Scientist: A methionine on a helix, near a pair of arginines, marks this site on a J domain-containing protein from Erythrobacteraceae. The binder is a nanobody.

The target reads: MGRWPWEPAMSTREQALFRARRLLGVEARASRAEIIAAHRRLVAMVHPDKGGTNSQVHEANSARDLLLAELPAGVE

The starting nanobody reads: QVQLVESGGGLVQAGGSLRLSCAASGRTLSIQLMGWFRQAQGKEREFVATILVPLGNKYYTNSVKGRFTISRDDATNTVYLQMNSLKPEDTAIYYCAAPLRLRPGSPRDPSQYDYWGQGTQVTVSS

Backbone model:
């Protein structure tokens, strides 16, 4: 196993959340509305019509879904 | 809360090359675009190139395509502009820029960008 002498500070899920937030440009405390708006802005830039790819849109969608799933029910 | 510092400008003969650097510091985790604009004496600031972060999509103005290359080093939050086959018309102050956040509209529009460096002079002599 290629682990360091010290254990990583973040779990696999925490690492995925960090990457999703970095991709969408949102803070950890972002609301549902902020996540949705950030996703729309990113997709508008990476859509195939604008020189991006379907894979990049899929990546943006996955980041949105992950972050929305992290929110408690009824939190806006 | 983001500081941008350009370097690498100077005087060069036509046909020569320069490499500009822009180091970002501060609250850089939310930066999704980093780009270059230039302003020649007596002209409006114009778009040169920008890169979407972290995905890496690159955008160039037509007059520099094939001659300039934008790139990024994720580890150091530094963006580079490799300028080859330089022409006297490339003479300008080059500014690094980044938005506070992505906004609707073109990444080529300077109104998308909130943080600006102090600029570095590029002078191309014939």
């Amino acid at each position: 196993m290629g682990r360091w002498p010290w254990e990583p500070a973040m779990s696999t899920r925490e690492q995925a959340l960090f990457r999703a937030r970095r991709l969408l440009g949102v803070e950890a405390r972002a609301s549902r509305a902020e996540i949705i708006a950030a996703h729309r802005r990113l997709v508008a830039m990476v859509h195939p019509d604008k020189g991006g790819t379907n894979s990049q849109v899929h990546e943006a969608n996955s980041a949105r879904d992950l972050l929305l799933a992290e929110l408690p029910a009824g939190v806006e | 809360q983001v500081q941008l510092v350009e370097s690498g400008g100077g005087l060069v003969q036509a046909g020569g090359s320069l490499r500009l650097s822009c180091a970002a510091s501060g609250r850089t985790l939310s930066i999704q675009l980093m780009g270059w604009f230039r302003q020649a004496q007596g002209k409006e600031r114009e778009f040169v190139a920008t890169i979407l972060v972290p995905l890496g999509n690159k955008y160039y103005t037509n007059s520099v395509k094939g001659r300039f290359t934008i790139s990024r080093d994720d580890a150091t939050n530094t963006v580079y502009l490799q300028m080859n086959s330089l022409k006297p018309e490339d003479t300008a102050i080059y500014y690094c820029a980044a938005p506070l956040r992505l906004r609707p509209g073109s990444p080529r529009d300077p109104s998308q960008y909130d943080y600006w460096g102090q600029g570095t002079q590029v002078t191309v002599s014939s």

Colleague: Numbering runs sequentially along each chain, with no antibody scheme. Every structure and every effect on binding here is computed, a judgement from how a prediction model scores the interface, and nothing is measured.

Scientist: Each round mutates the template, the best nanobody so far. What does leucine 52 to valine in CDR2 do?

Colleague: It is inferior by the score. Leu52 rests against the target's Met45, while the shorter valine only grazes Leu42, Met45 and Val46. Neighbouring binder residues gain contacts, but apparently too little to compensate.

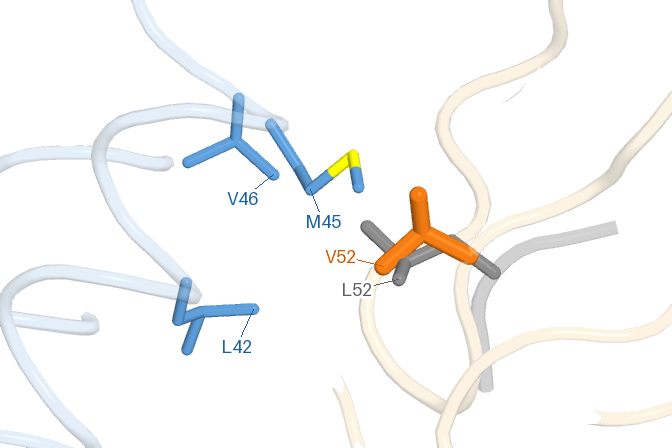
Leucine 52 to valine beside target Leu42, Met45 and Val46, with the old side chain gray, the new one orange and target residues blue. In every panel, a dashed line is a polar contact in that particular model; some don't hold up in repeat predictions, and the text doesn't count them.

Scientist: And glutamine 32 to methionine, in CDR1?

Colleague: Inferior by the score. The glutamine hydrogen-bonds to the backbone of target Leu23 and Leu24. Methionine lies against Leu24 but has no amide to make those bonds, which probably explains the loss.

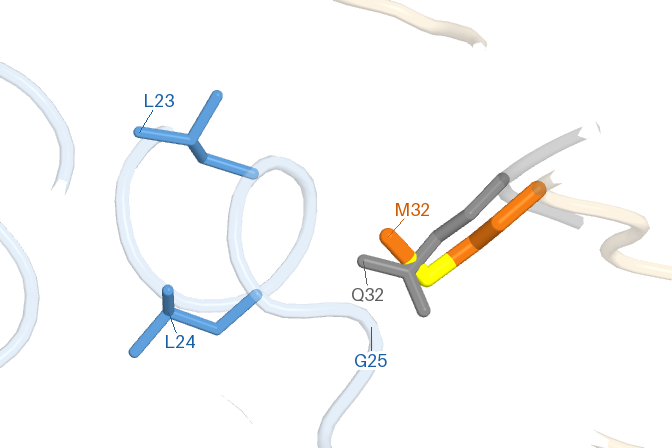
Glutamine 32 to methionine near target Leu23, Leu24 and Gly25.

Scientist: What about arginine 101 to isoleucine with leucine 102 to tyrosine, in CDR3?

Colleague: The pair is far inferior by the score. Arg101 sits near the target's like-charged Arg41, while Leu102 bonds to Arg41 through the backbone and nestles against Arg41, Leu42 and Met45. The variant cannot be placed reliably, so its contacts are unknown and neither mutation can be singled out.

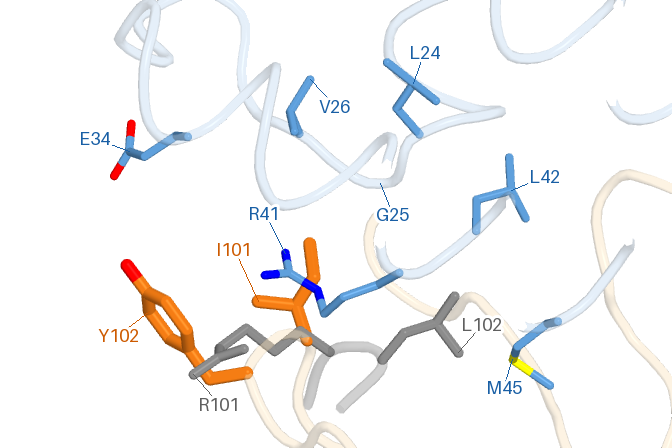
Arginine 101 to isoleucine and leucine 102 to tyrosine, overlaid on the earlier pose near target Arg41, Leu42 and Met45.

Scientist: Proline 104 to aspartate, also in CDR3?

Colleague: That is superior by the score and becomes the template. The proline has no lasting contact, whereas aspartate forms a salt bridge with target Arg41. A negative charge plausibly suits this positive patch.

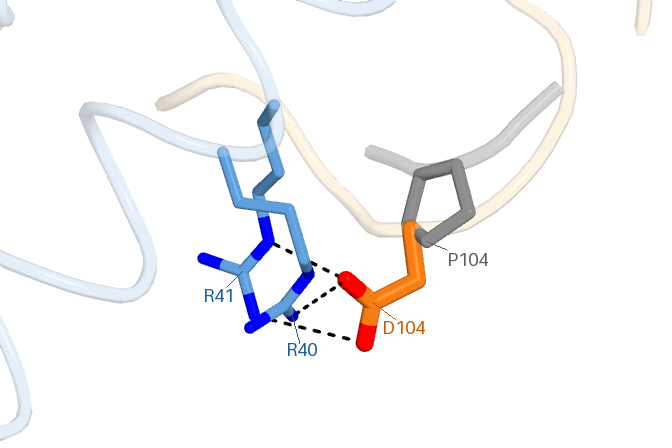
Proline 104 to aspartate beside target Arg40 and Arg41.

Scientist: How about tyrosine 59 to tryptophan in CDR2, with arginine 103 to lysine in CDR3?

Colleague: Together they are superior by the score, and both carry forward. Tyr59 lies on target Met45 and hydrogen-bonds to its backbone, yet tryptophan only brushes Met45 and Lys50. Position 103 stays at the fringe of Arg41, and the binder's Leu52 loses its packing on Met45. These contacts don't explain the gain, and neither mutation can claim it alone.

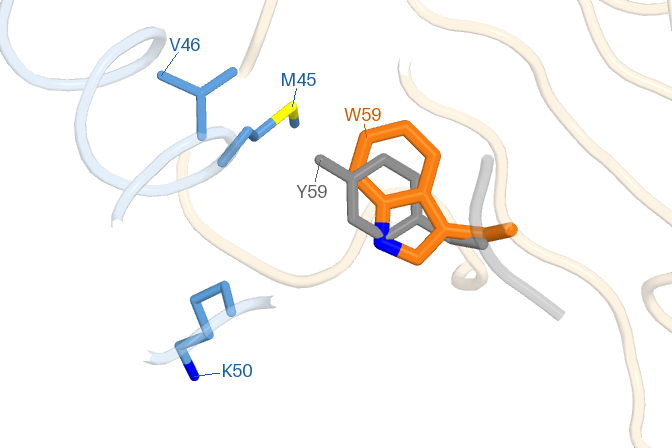
Tyrosine 59 to tryptophan near target Met45, Val46 and Lys50.

Scientist: Leucine 29 to serine, in CDR1?

Colleague: The score is about level, so the template stays. Leu29 makes a backbone hydrogen bond to target Arg22, which serine merely skims. That bond seems dispensable.

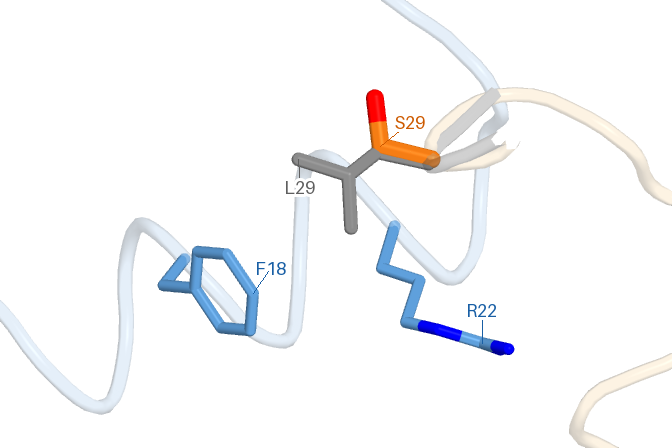
Leucine 29 to serine beside target Phe18 and Arg22.

Scientist: What does leucine 102 to tyrosine do by itself?

Colleague: It comes out inferior by the score. Tyrosine keeps leucine's contacts with target Arg41, Leu42 and Met45, adds Leu24, and bonds to the backbone of Leu23. Meanwhile the binder's Gln32 loses its bonds to Leu23 and Leu24, so the larger ring may be displacing a useful partner.

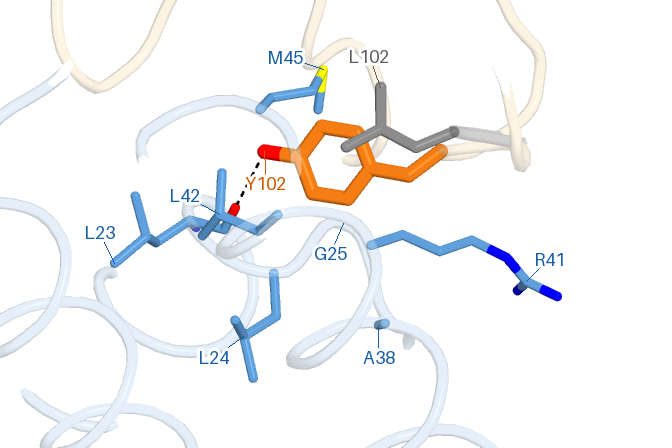
Leucine 102 to tyrosine among target Leu23, Leu24, Arg41, Leu42 and Met45.

Scientist: And proline 99 to alanine, in CDR3?

Colleague: Superior by the score, giving a new template. Neither residue holds a contact with the target, so the effect is presumably indirect, perhaps through loop flexibility. The binder's Leu55 now packs against target Leu42, and Trp59 against Met45, while Leu33 eases off Met45. Gln32 moves its backbone bonding from target Leu23 and Leu24 to Arg22.

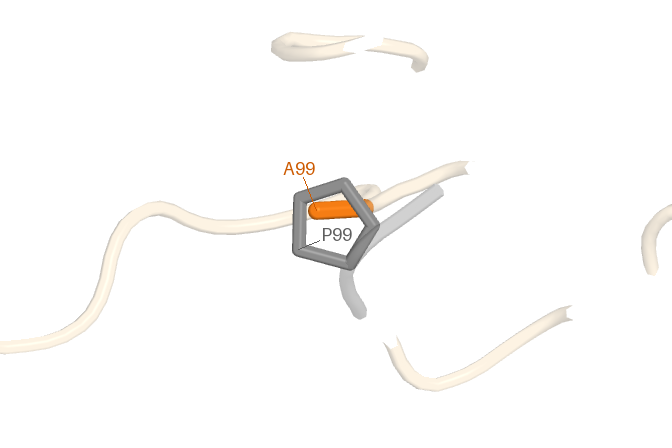
Proline 99 to alanine, with no target residue close enough to draw.

Scientist: Leucine 33 to histidine, in CDR1?

Colleague: By the score, it is inferior. Histidine presses on target Met45, which leucine only grazes, but the binder's Leu55 loses Leu42. The polar ring may unsettle the packing around it.

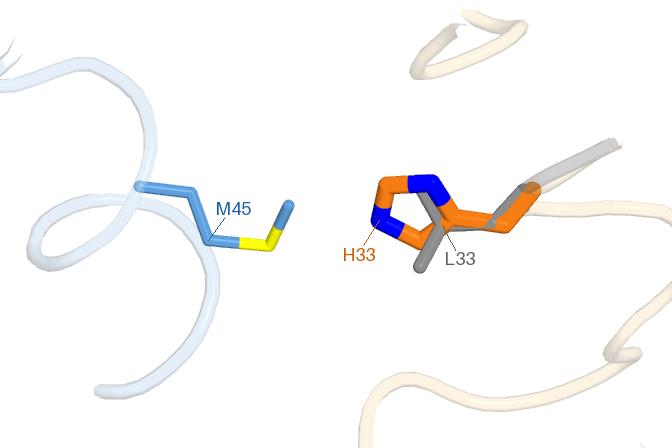
Leucine 33 to histidine beside target Met45.

Scientist: What about leucine 100 to proline, in CDR3?

Colleague: The score hardly moves, and leucine stays. It only brushes target Gly25, and proline makes no stable contact, so there seems little to lose.

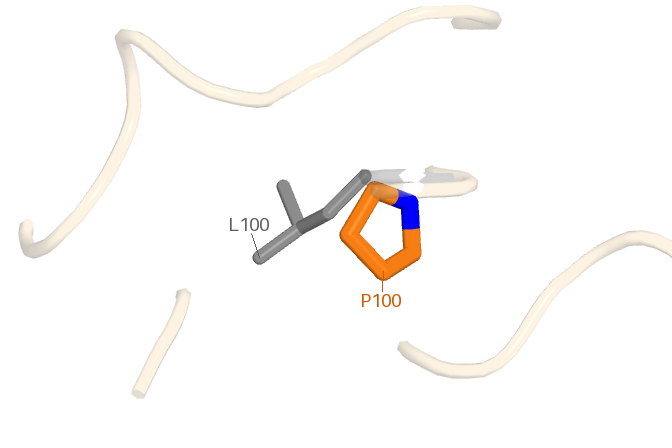
Leucine 100 to proline, with no target residue within drawing range.

Scientist: Arginine 27 to isoleucine in CDR1, with aspartate 104 to glutamate?

Colleague: The pair roughly ties with the template and isn't kept. Glutamate preserves the salt bridges that aspartate now makes with target Arg40 and Arg41. Isoleucine gives up the bridge to target Glu27, but the binder's Arg101 takes it over, possibly masking a cost.

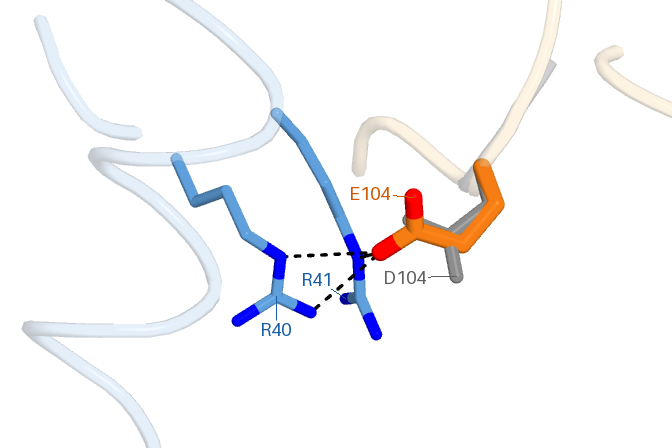
Aspartate 104 to glutamate beside target Arg40 and Arg41.

Scientist: And arginine 101 to histidine?

Colleague: It scores about the same, so arginine remains. A glancing contact with target Gly25 becomes a hydrogen bond to its backbone, without evident benefit.

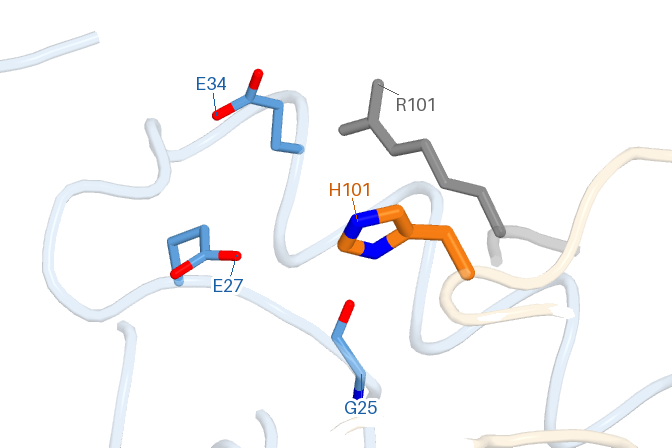
Arginine 101 to histidine near target Gly25, Glu27 and Glu34.

Scientist: How does leucine 33 to valine fare?

Colleague: It is inferior by the score. Valine loses the light touch on target Met45, and although the binder's Leu52 regains Met45, Leu55 again slips off Leu42. Since histidine does that too, I infer that leucine's shape supports the neighbouring CDR2 loop.

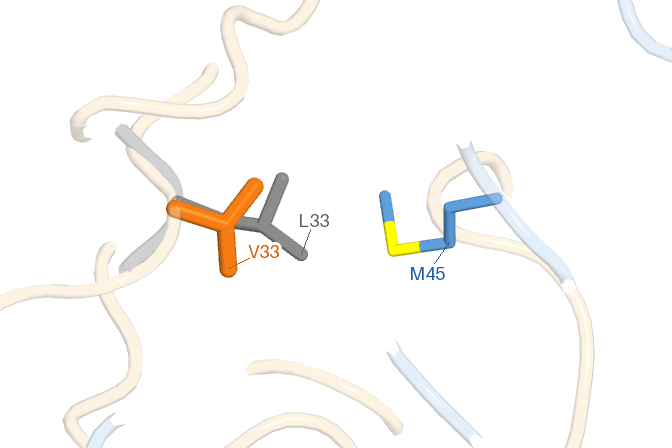
Leucine 33 to valine near target Met45.

Scientist: Arginine 101 to lysine?

Colleague: The score is essentially unchanged, and so is the template. Both side chains are positive and just skim target Gly25, which fits a position at the interface's edge.

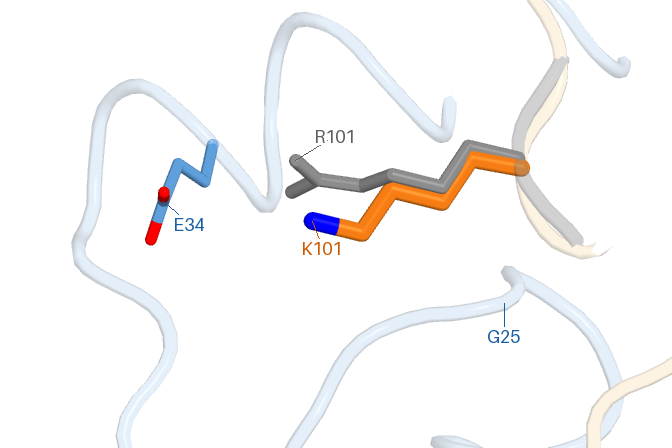
Arginine 101 to lysine near target Gly25 and Glu34.

Scientist: What of proline 54 to serine in CDR2, with aspartate 104 to tyrosine?

Colleague: That combination is inferior by the score. Serine still lies against target Leu23. Tyrosine rests on Arg40 and Arg41 without the salt bridges, and the binder's Leu102 loses its backbone bond to Arg41. The missing charge is a likely cause, though the serine may contribute.

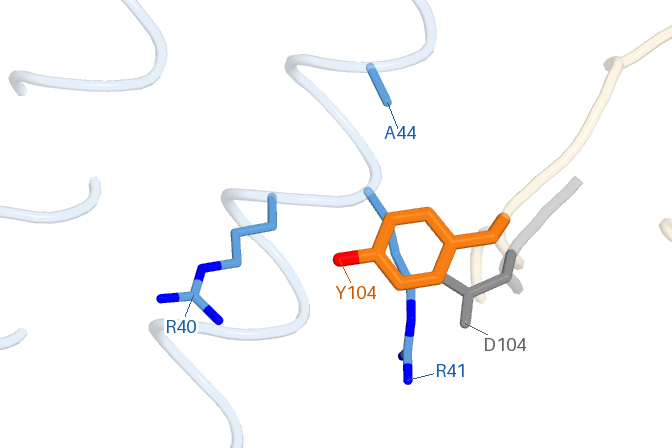
Aspartate 104 to tyrosine beside target Arg40, Arg41 and Ala44.

Scientist: And asparagine 57 to serine, in CDR2?

Colleague: Far inferior by the score. Both residues hydrogen-bond to target Gln56, and the binder's Leu55 even gains a contact with Glu59. The contacts don't account for so large a drop.

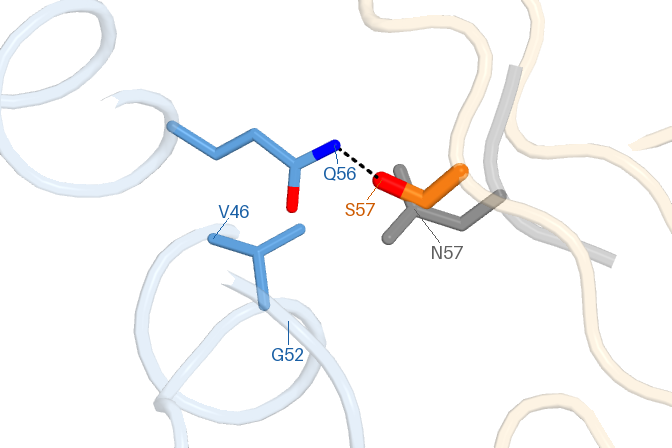
Asparagine 57 to serine near target Val46, Gly52 and Gln56.

Scientist: Which design is best overall?

Colleague: The one combining proline 104 to aspartate, tyrosine 59 to tryptophan, arginine 103 to lysine and proline 99 to alanine. It is far superior to the start by the score, and its interface is confidently predicted.

Its sequence is: QVQLVESGGGLVQAGGSLRLSCAASGRTLSIQLMGWFRQAQGKEREFVATILVPLGNKWYTNSVKGRFTISRDDATNTVYLQMNSLKPEDTAIYYCAAALRLKDGSPRDPSQYDYWGQGTQVTVSS

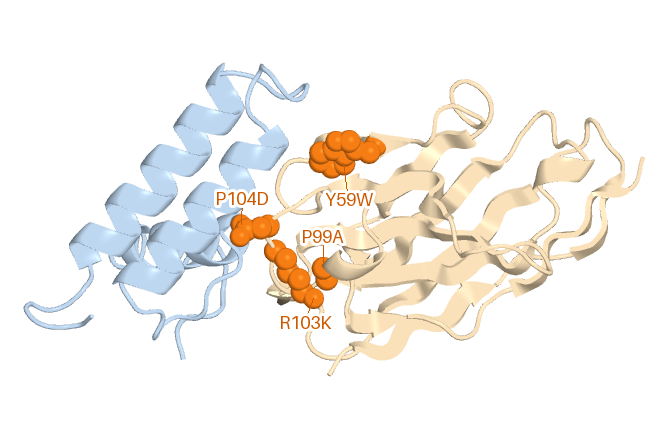
The final complex, with the target pale blue, the nanobody pale orange and side chains that differ from the start as orange spheres.

Scientist: So what does this target want from a binder?

Colleague: The predictions favor hydrophobic cover over its Leu23, Leu42, Met45 and Val46, supplied by the binder's Leu52, Pro54, Leu55, Trp59, Leu102 and Pro107. They favor an acidic side chain at binder position 104, facing target Arg40 and Arg41. They also favor two amides: Gln32 bonding to the backbone around target Arg22, and Asn57 meeting target Gln56. Away from the main contacts, alanine at 99 and leucine at 33 are preferred, while 29, 100 and 101 tolerate the single mutations tried.

They argue against shortening Leu52 or Asn57, replacing Gln32 with a hydrophobic residue, swapping Leu33 for histidine or valine, or putting a bulky tyrosine at 102. Extra contacts alone don't ensure better predicted binding, because a new side chain can cost its neighbours theirs.